Scientist: The target is an iron-sulfur cluster biosynthesis family protein from Scopulibacillus: MDIKFTNKAKEIIKGKLKENTASGFLKLIYDTVGCGCVNDGVIHLAYVSEIEPDDIRVDTNEWPVYIQAQFEIYYNEEMTIDYLDKYQCFQLKSPNQIMNPRMKWVKS

The starting nanobody, numbered sequentially along its chain, is: QVQLQESGGGLVQAGGSLRLSCAASGYSISNLDMGWYRQAPGKEREFVAAISTDGNAGYADSVKGRFTISRDNAKNTVYLQMNSLKPEDTAVYYCAAEDPYREDSEYWGQGTQVTVSS

Colleague: All the structures and outcomes here are computed predictions, untested by experiment.

Scientist: What does A50Q+I51W do in the binder's CDR2?

Colleague: It gives a poorer predicted binder than the starting design, which remains our reference. Both side chains grow, but neither design can be placed reliably on the target, so contacts cannot explain the drop.

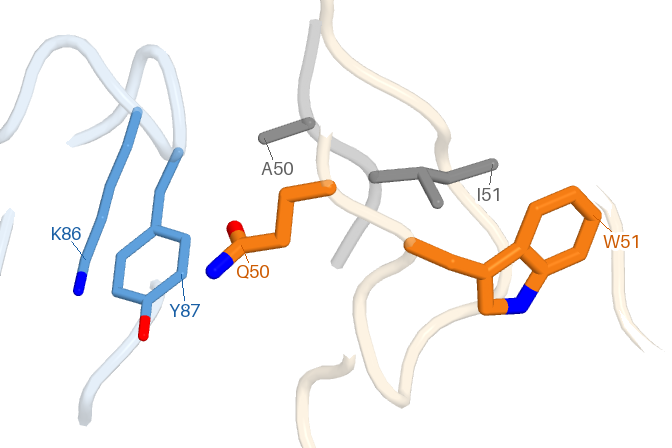
A50Q+I51W near target K86 and Y87, with old side chains in gray, new ones in orange and target residues in blue. In every panel, a dashed line is a polar contact in that particular model; the text counts only contacts that most of the models share.

Scientist: And Y101L, in CDR3?

Colleague: That mutant is predicted to bind worse. Leucine gives up the aromatic ring and hydroxyl, though the binding arrangement is uncertain both before and after.

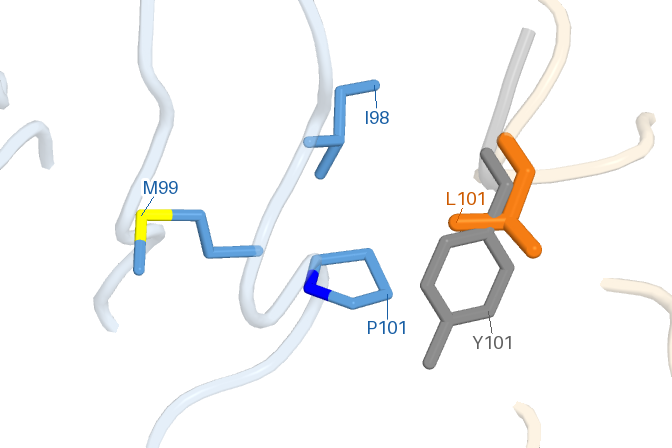
Y101L with target I98, M99 and P101.

Scientist: What about D33L+G58D, in CDR1 and CDR2?

Colleague: It is a poorer predicted binder. One loop loses a negative charge and the other gains one, but no dependable pose shows which matters.

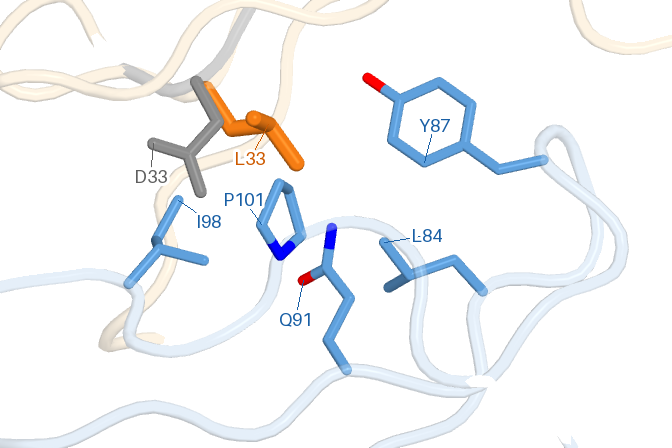
D33L with target L84, Y87, Q91, I98 and P101, the old binder laid onto the new pose.

Scientist: Suppose the only substitution is D33M?

Colleague: The design is again predicted to bind worse, with its placement unresolved. Both hydrophobic replacements appear in poorer mutants, hinting that the aspartate is useful.

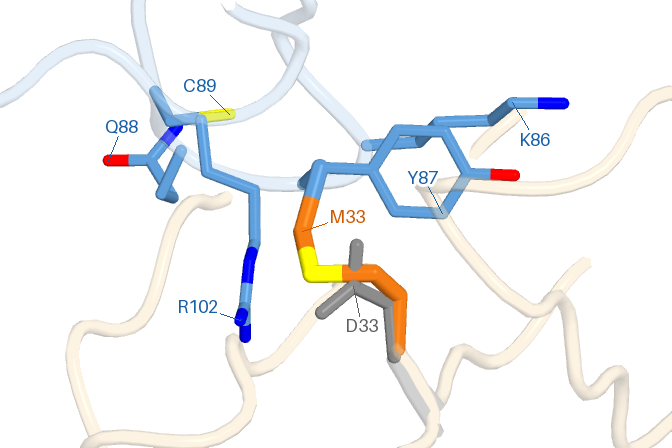
D33M with target K86, Y87, Q88, C89 and R102, the old binder laid onto the new pose.

Scientist: How does D54S+P100E+Y101M fare?

Colleague: It is predicted to bind worse than the reference. CDR2 loses an acid, while CDR3 trades a rigid proline and an aromatic ring for flexible side chains. There are no trustworthy contacts to interpret.

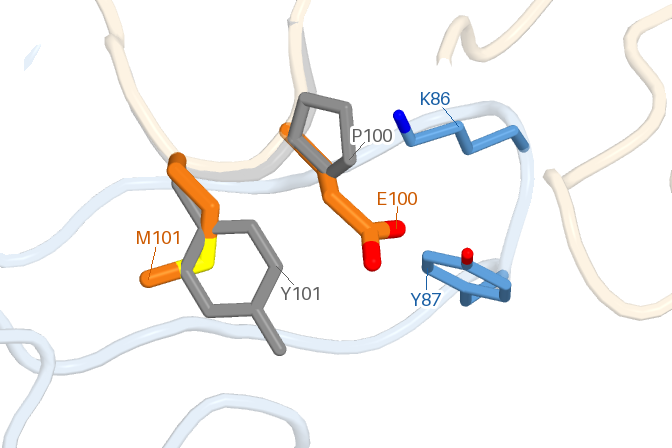
P100E+Y101M with target K86 and Y87, the old binder laid onto the new pose.

Scientist: And A50N+P100E+E103R?

Colleague: This too is a poorer predicted binder. It adds a polar group to CDR2 and rearranges the charges of CDR3, but the pose stays uncertain, as does the cause.

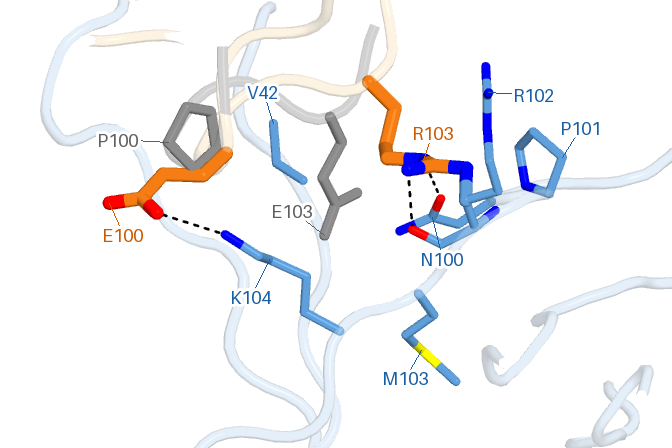
P100E+E103R with target V42 and N100 through K104, the old binder laid onto the new pose.

Scientist: What happens with R102M in the binder's CDR3?

Colleague: Predicted binding is about the same, and the substitution is not kept. The methionine finds no consistent partner on the target, which may be why it matters so little.

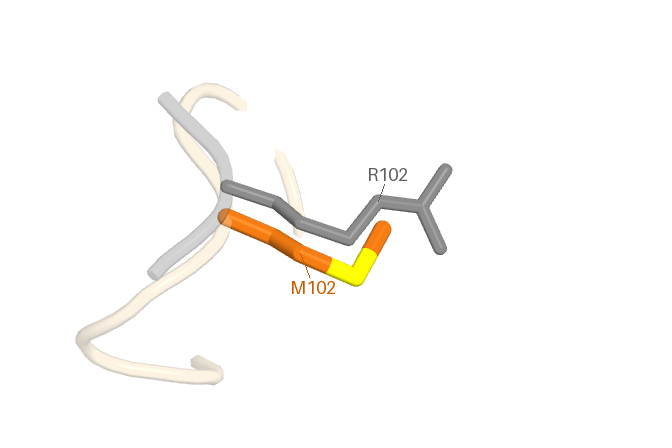
R102M, with no target residue close enough to draw.

Scientist: Next door, what does Y101R do?

Colleague: It makes a poorer predicted binder, with no reliable placement. Since both leucine and arginine fall short of tyrosine, the aromatic ring may be what counts.

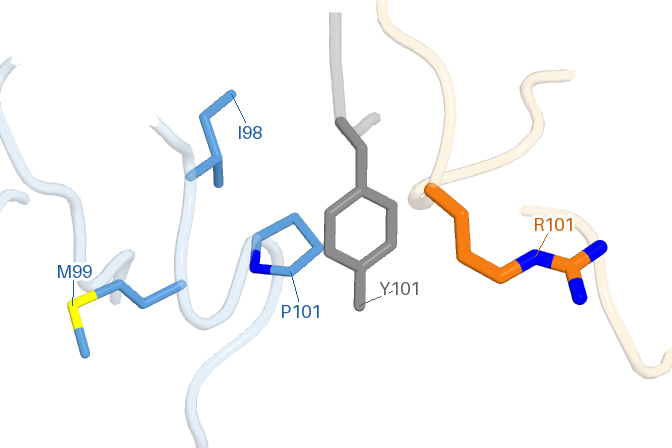
Y101R with target I98, M99 and P101.

Scientist: And G58L+Y101K?

Colleague: That pair is predicted to bind worse. This fits a preference for a ring at binder position 101, but CDR2 also loses a flexible glycine, and the contacts are too uncertain to separate the effects.

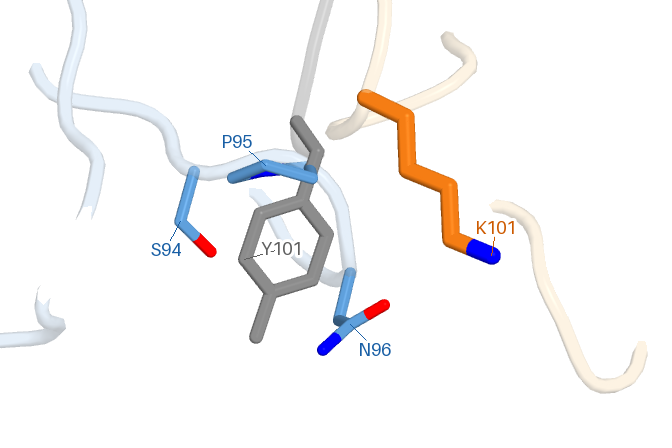
Y101K with target S94, P95 and N96, the old binder laid onto the new pose.

Scientist: What about D54I+E103P, in CDR2 and CDR3?

Colleague: It is a better predicted binder and becomes the reference. A credible pose now emerges, with binder I54 resting against target R102, while binder P103 has no consistent contact. An arginine has a hydrocarbon stem beneath its charged tip, which could suit isoleucine. Proline may also stiffen CDR3, so neither substitution can take sole credit.

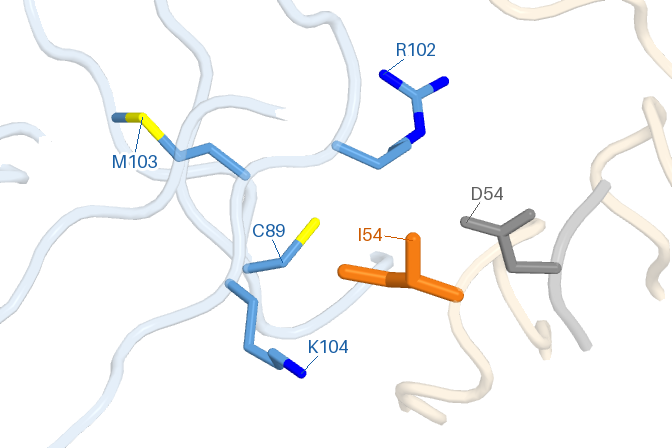
D54I with target C89, R102, M103 and K104.

Scientist: On that background, what does T53I do in CDR2?

Colleague: The mutant is predicted to bind better, and it is carried forward. Threonine only grazes target R102, whereas isoleucine packs against it. Keeping the branched shape while adding nonpolar surface probably covers more of the arginine. The gain comes even though binder Y101 loses its contact with target I98.

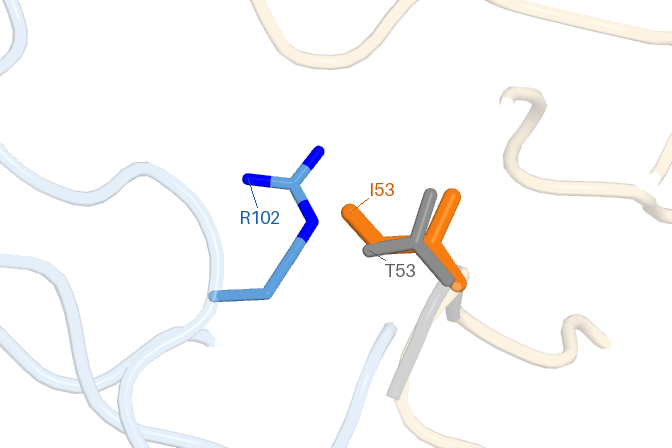
T53I with target R102.

Scientist: How about A50I+I54Y+E98R?

Colleague: It is a far poorer predicted binder, and the pose becomes unreliable. In the reference, binder A50 sits against target K86 and Y87, binder I54 against target R102 and K104, and E98 in CDR3 hydrogen-bonds to target Y87. Larger side chains could crowd these contacts, and the new arginine could be repelled by this basic patch.

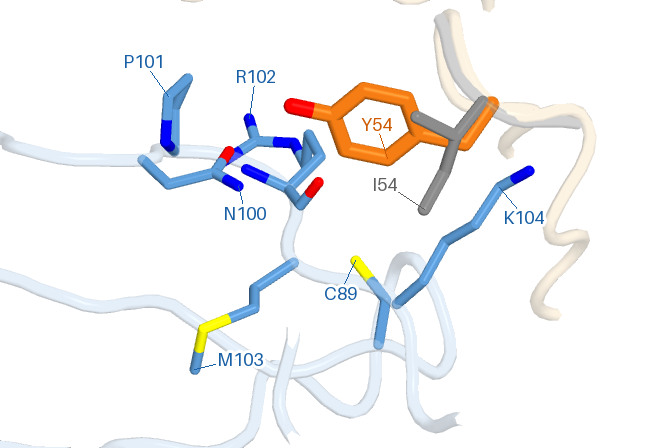
I54Y with target C89 and N100 through K104, the mutant laid onto the reference pose.

Scientist: And A50L+A57S, both in CDR2?

Colleague: That is predicted to bind much worse, with no convincing placement left. Binder A57 only brushes target K86, Y87 and Q88, while binder A50 fits against the first two. Crowding by leucine is plausible, although the serine could contribute.

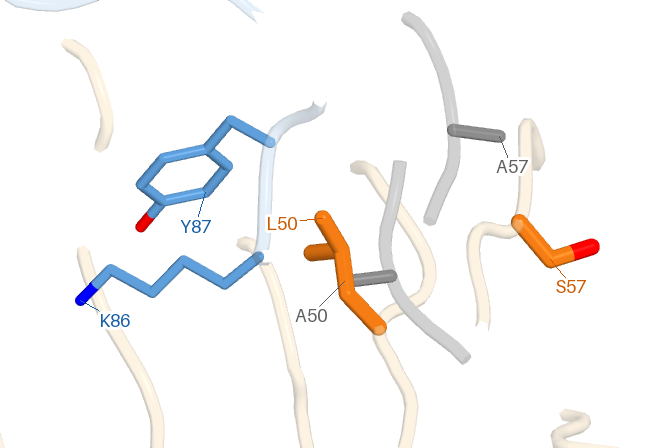
A50L+A57S with target K86 and Y87.

Scientist: What does A50K+I54L give?

Colleague: A much poorer predicted binder, again without a settled pose. Lysine would bring bulk and positive charge beside target K86, and leucine changes the branching of the side chain lying against target R102 and K104. Either could be responsible.

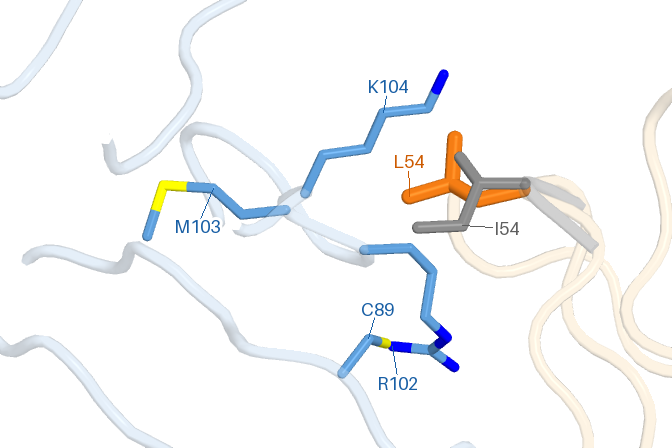
I54L with target C89, R102, M103 and K104, the mutant laid onto the reference pose.

Scientist: What about S52A+A57T+Y101W?

Colleague: This mutant is predicted to bind better and becomes the reference. Binder Y101 lies against target P101, while tryptophan spans target I98, M99 and P101. In CDR2, A52 keeps the serine's packing against target Y87 and R102, and T57 skims target Y87 and Q88 but no longer K86. Binder E98 also gains a salt bridge to target R102. A broader ring on a hydrophobic patch is an appealing explanation, but the three substitutions arrive together.

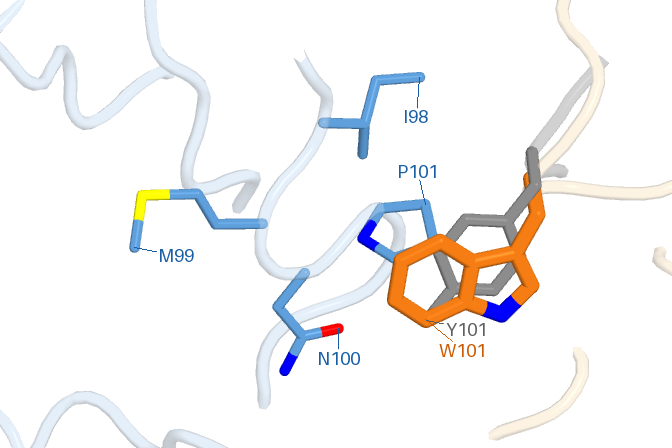
Y101W with target I98, M99, N100 and P101.

Scientist: And I54M+P100L?

Colleague: It is predicted to bind far worse and can no longer be placed with confidence. In the reference, binder I54 meets target C89, R102 and K104, and binder P100 meets target P101 and R102. Both replacements are more flexible, which may loosen the fit around that arginine.

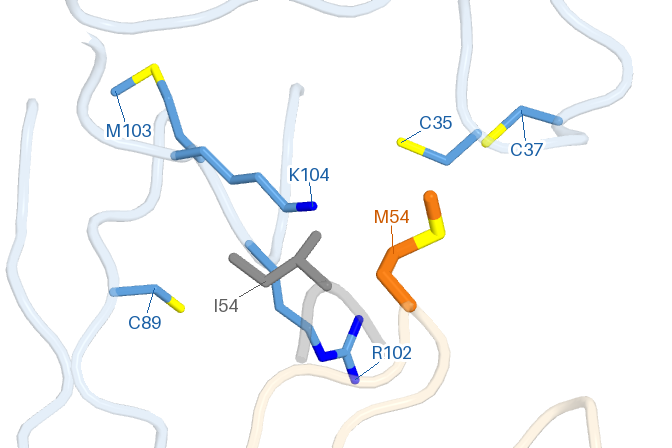
I54M with target C35, C37, C89, R102, M103 and K104.

Scientist: What does A52G do alone?

Colleague: It yields a far poorer predicted binder. Alanine nestles against target Y87 and R102, whereas glycine keeps only a glancing contact with Y87. Binder E98 also loses its salt bridge to target K86. The methyl group probably fills a small space, and glycine may make CDR2 too mobile.

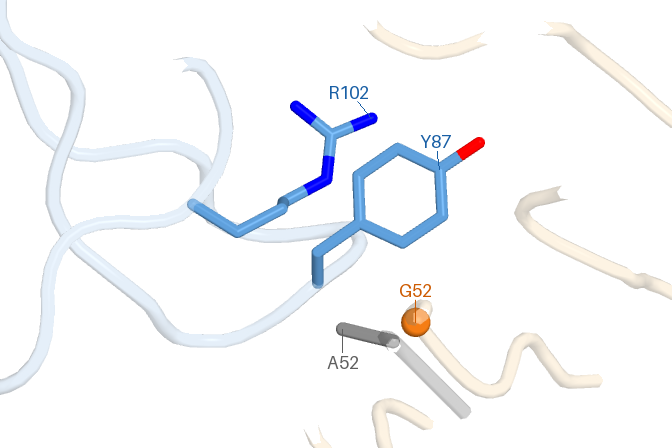
A52G with target Y87 and R102.

Scientist: How does D33E fare in CDR1?

Colleague: It is predicted to bind much worse. The aspartate lies against target Y87 and forms a salt bridge with target R102, but with glutamate the pose is uncertain. The charge is unchanged, so the extra methylene probably spoils the geometry.

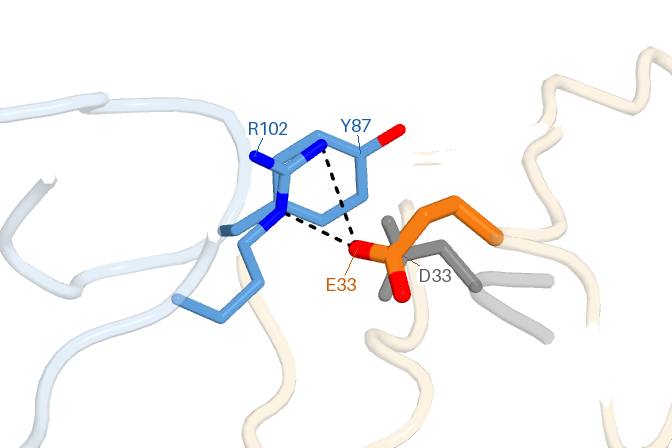
D33E with target Y87 and R102.

Scientist: And I54L+T57Y+G58R, all in CDR2?

Colleague: That is a far poorer predicted binder, with no dependable pose, so the reference stands. Leucine may disturb the packing of binder I54 against target C89, R102 and K104. Binder T57 lightly touches target Y87 and Q88, and binder G58 target K86 and Q88, so added bulk or positive charge there might also interfere.

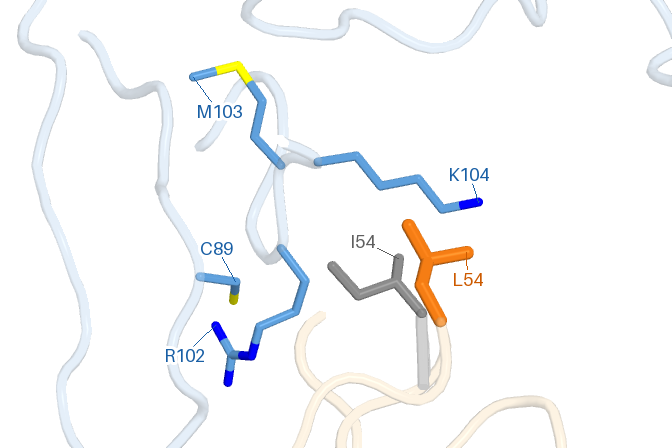
I54L with target C89, R102, M103 and K104, the mutant laid onto the reference pose.

Scientist: Which design is best overall?

Colleague: The one carrying S52A+T53I+D54I+A57T+Y101W+E103P. It is predicted to bind far better than the start, with moderate confidence in the modelled interface: QVQLQESGGGLVQAGGSLRLSCAASGYSISNLDMGWYRQAPGKEREFVAAIAIIGNTGYADSVKGRFTISRDNAKNTVYLQMNSLKPEDTAVYYCAAEDPWRPDSEYWGQGTQVTVSS

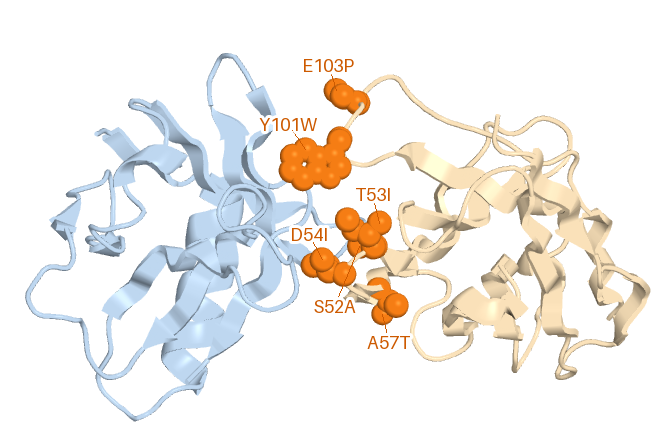
The final complex, with the target in pale blue, the binder in pale orange and side chains that differ from the start as orange spheres.

Scientist: So what does this target want from a binder?

Colleague: The predictions favor surrounding target R102 with both acids and close nonpolar packing. Binder D33 and E98 form salt bridges to it, while binder A52, I53, I54 and P100 pack around it.

Target K86 and Y87 form a second anchor. Binder E98 makes a salt bridge to the lysine and a hydrogen bond to the tyrosine, and the small binder A50 fits against both. From the binder's framework, Y37 hydrogen-bonds to that lysine and F47 lies against it. Nearby, binder N56 hydrogen-bonds to the backbone of target Q88 and rests on target C89.

The hydrophobic patch of target I98, M99 and P101 appears to suit a large aromatic at binder position 101, with binder P103 also reaching target I98 in the final design.

The clearest things to avoid in the binder, judging from single substitutions, are lengthening D33, removing the methyl of A52, and replacing the ring at 101 with leucine or arginine. The predictions also favor keeping binder A50 small, retaining I54 and P100, and adding no positive charge near target K86 and R102, though that advice rests on mutants with several substitutions at once.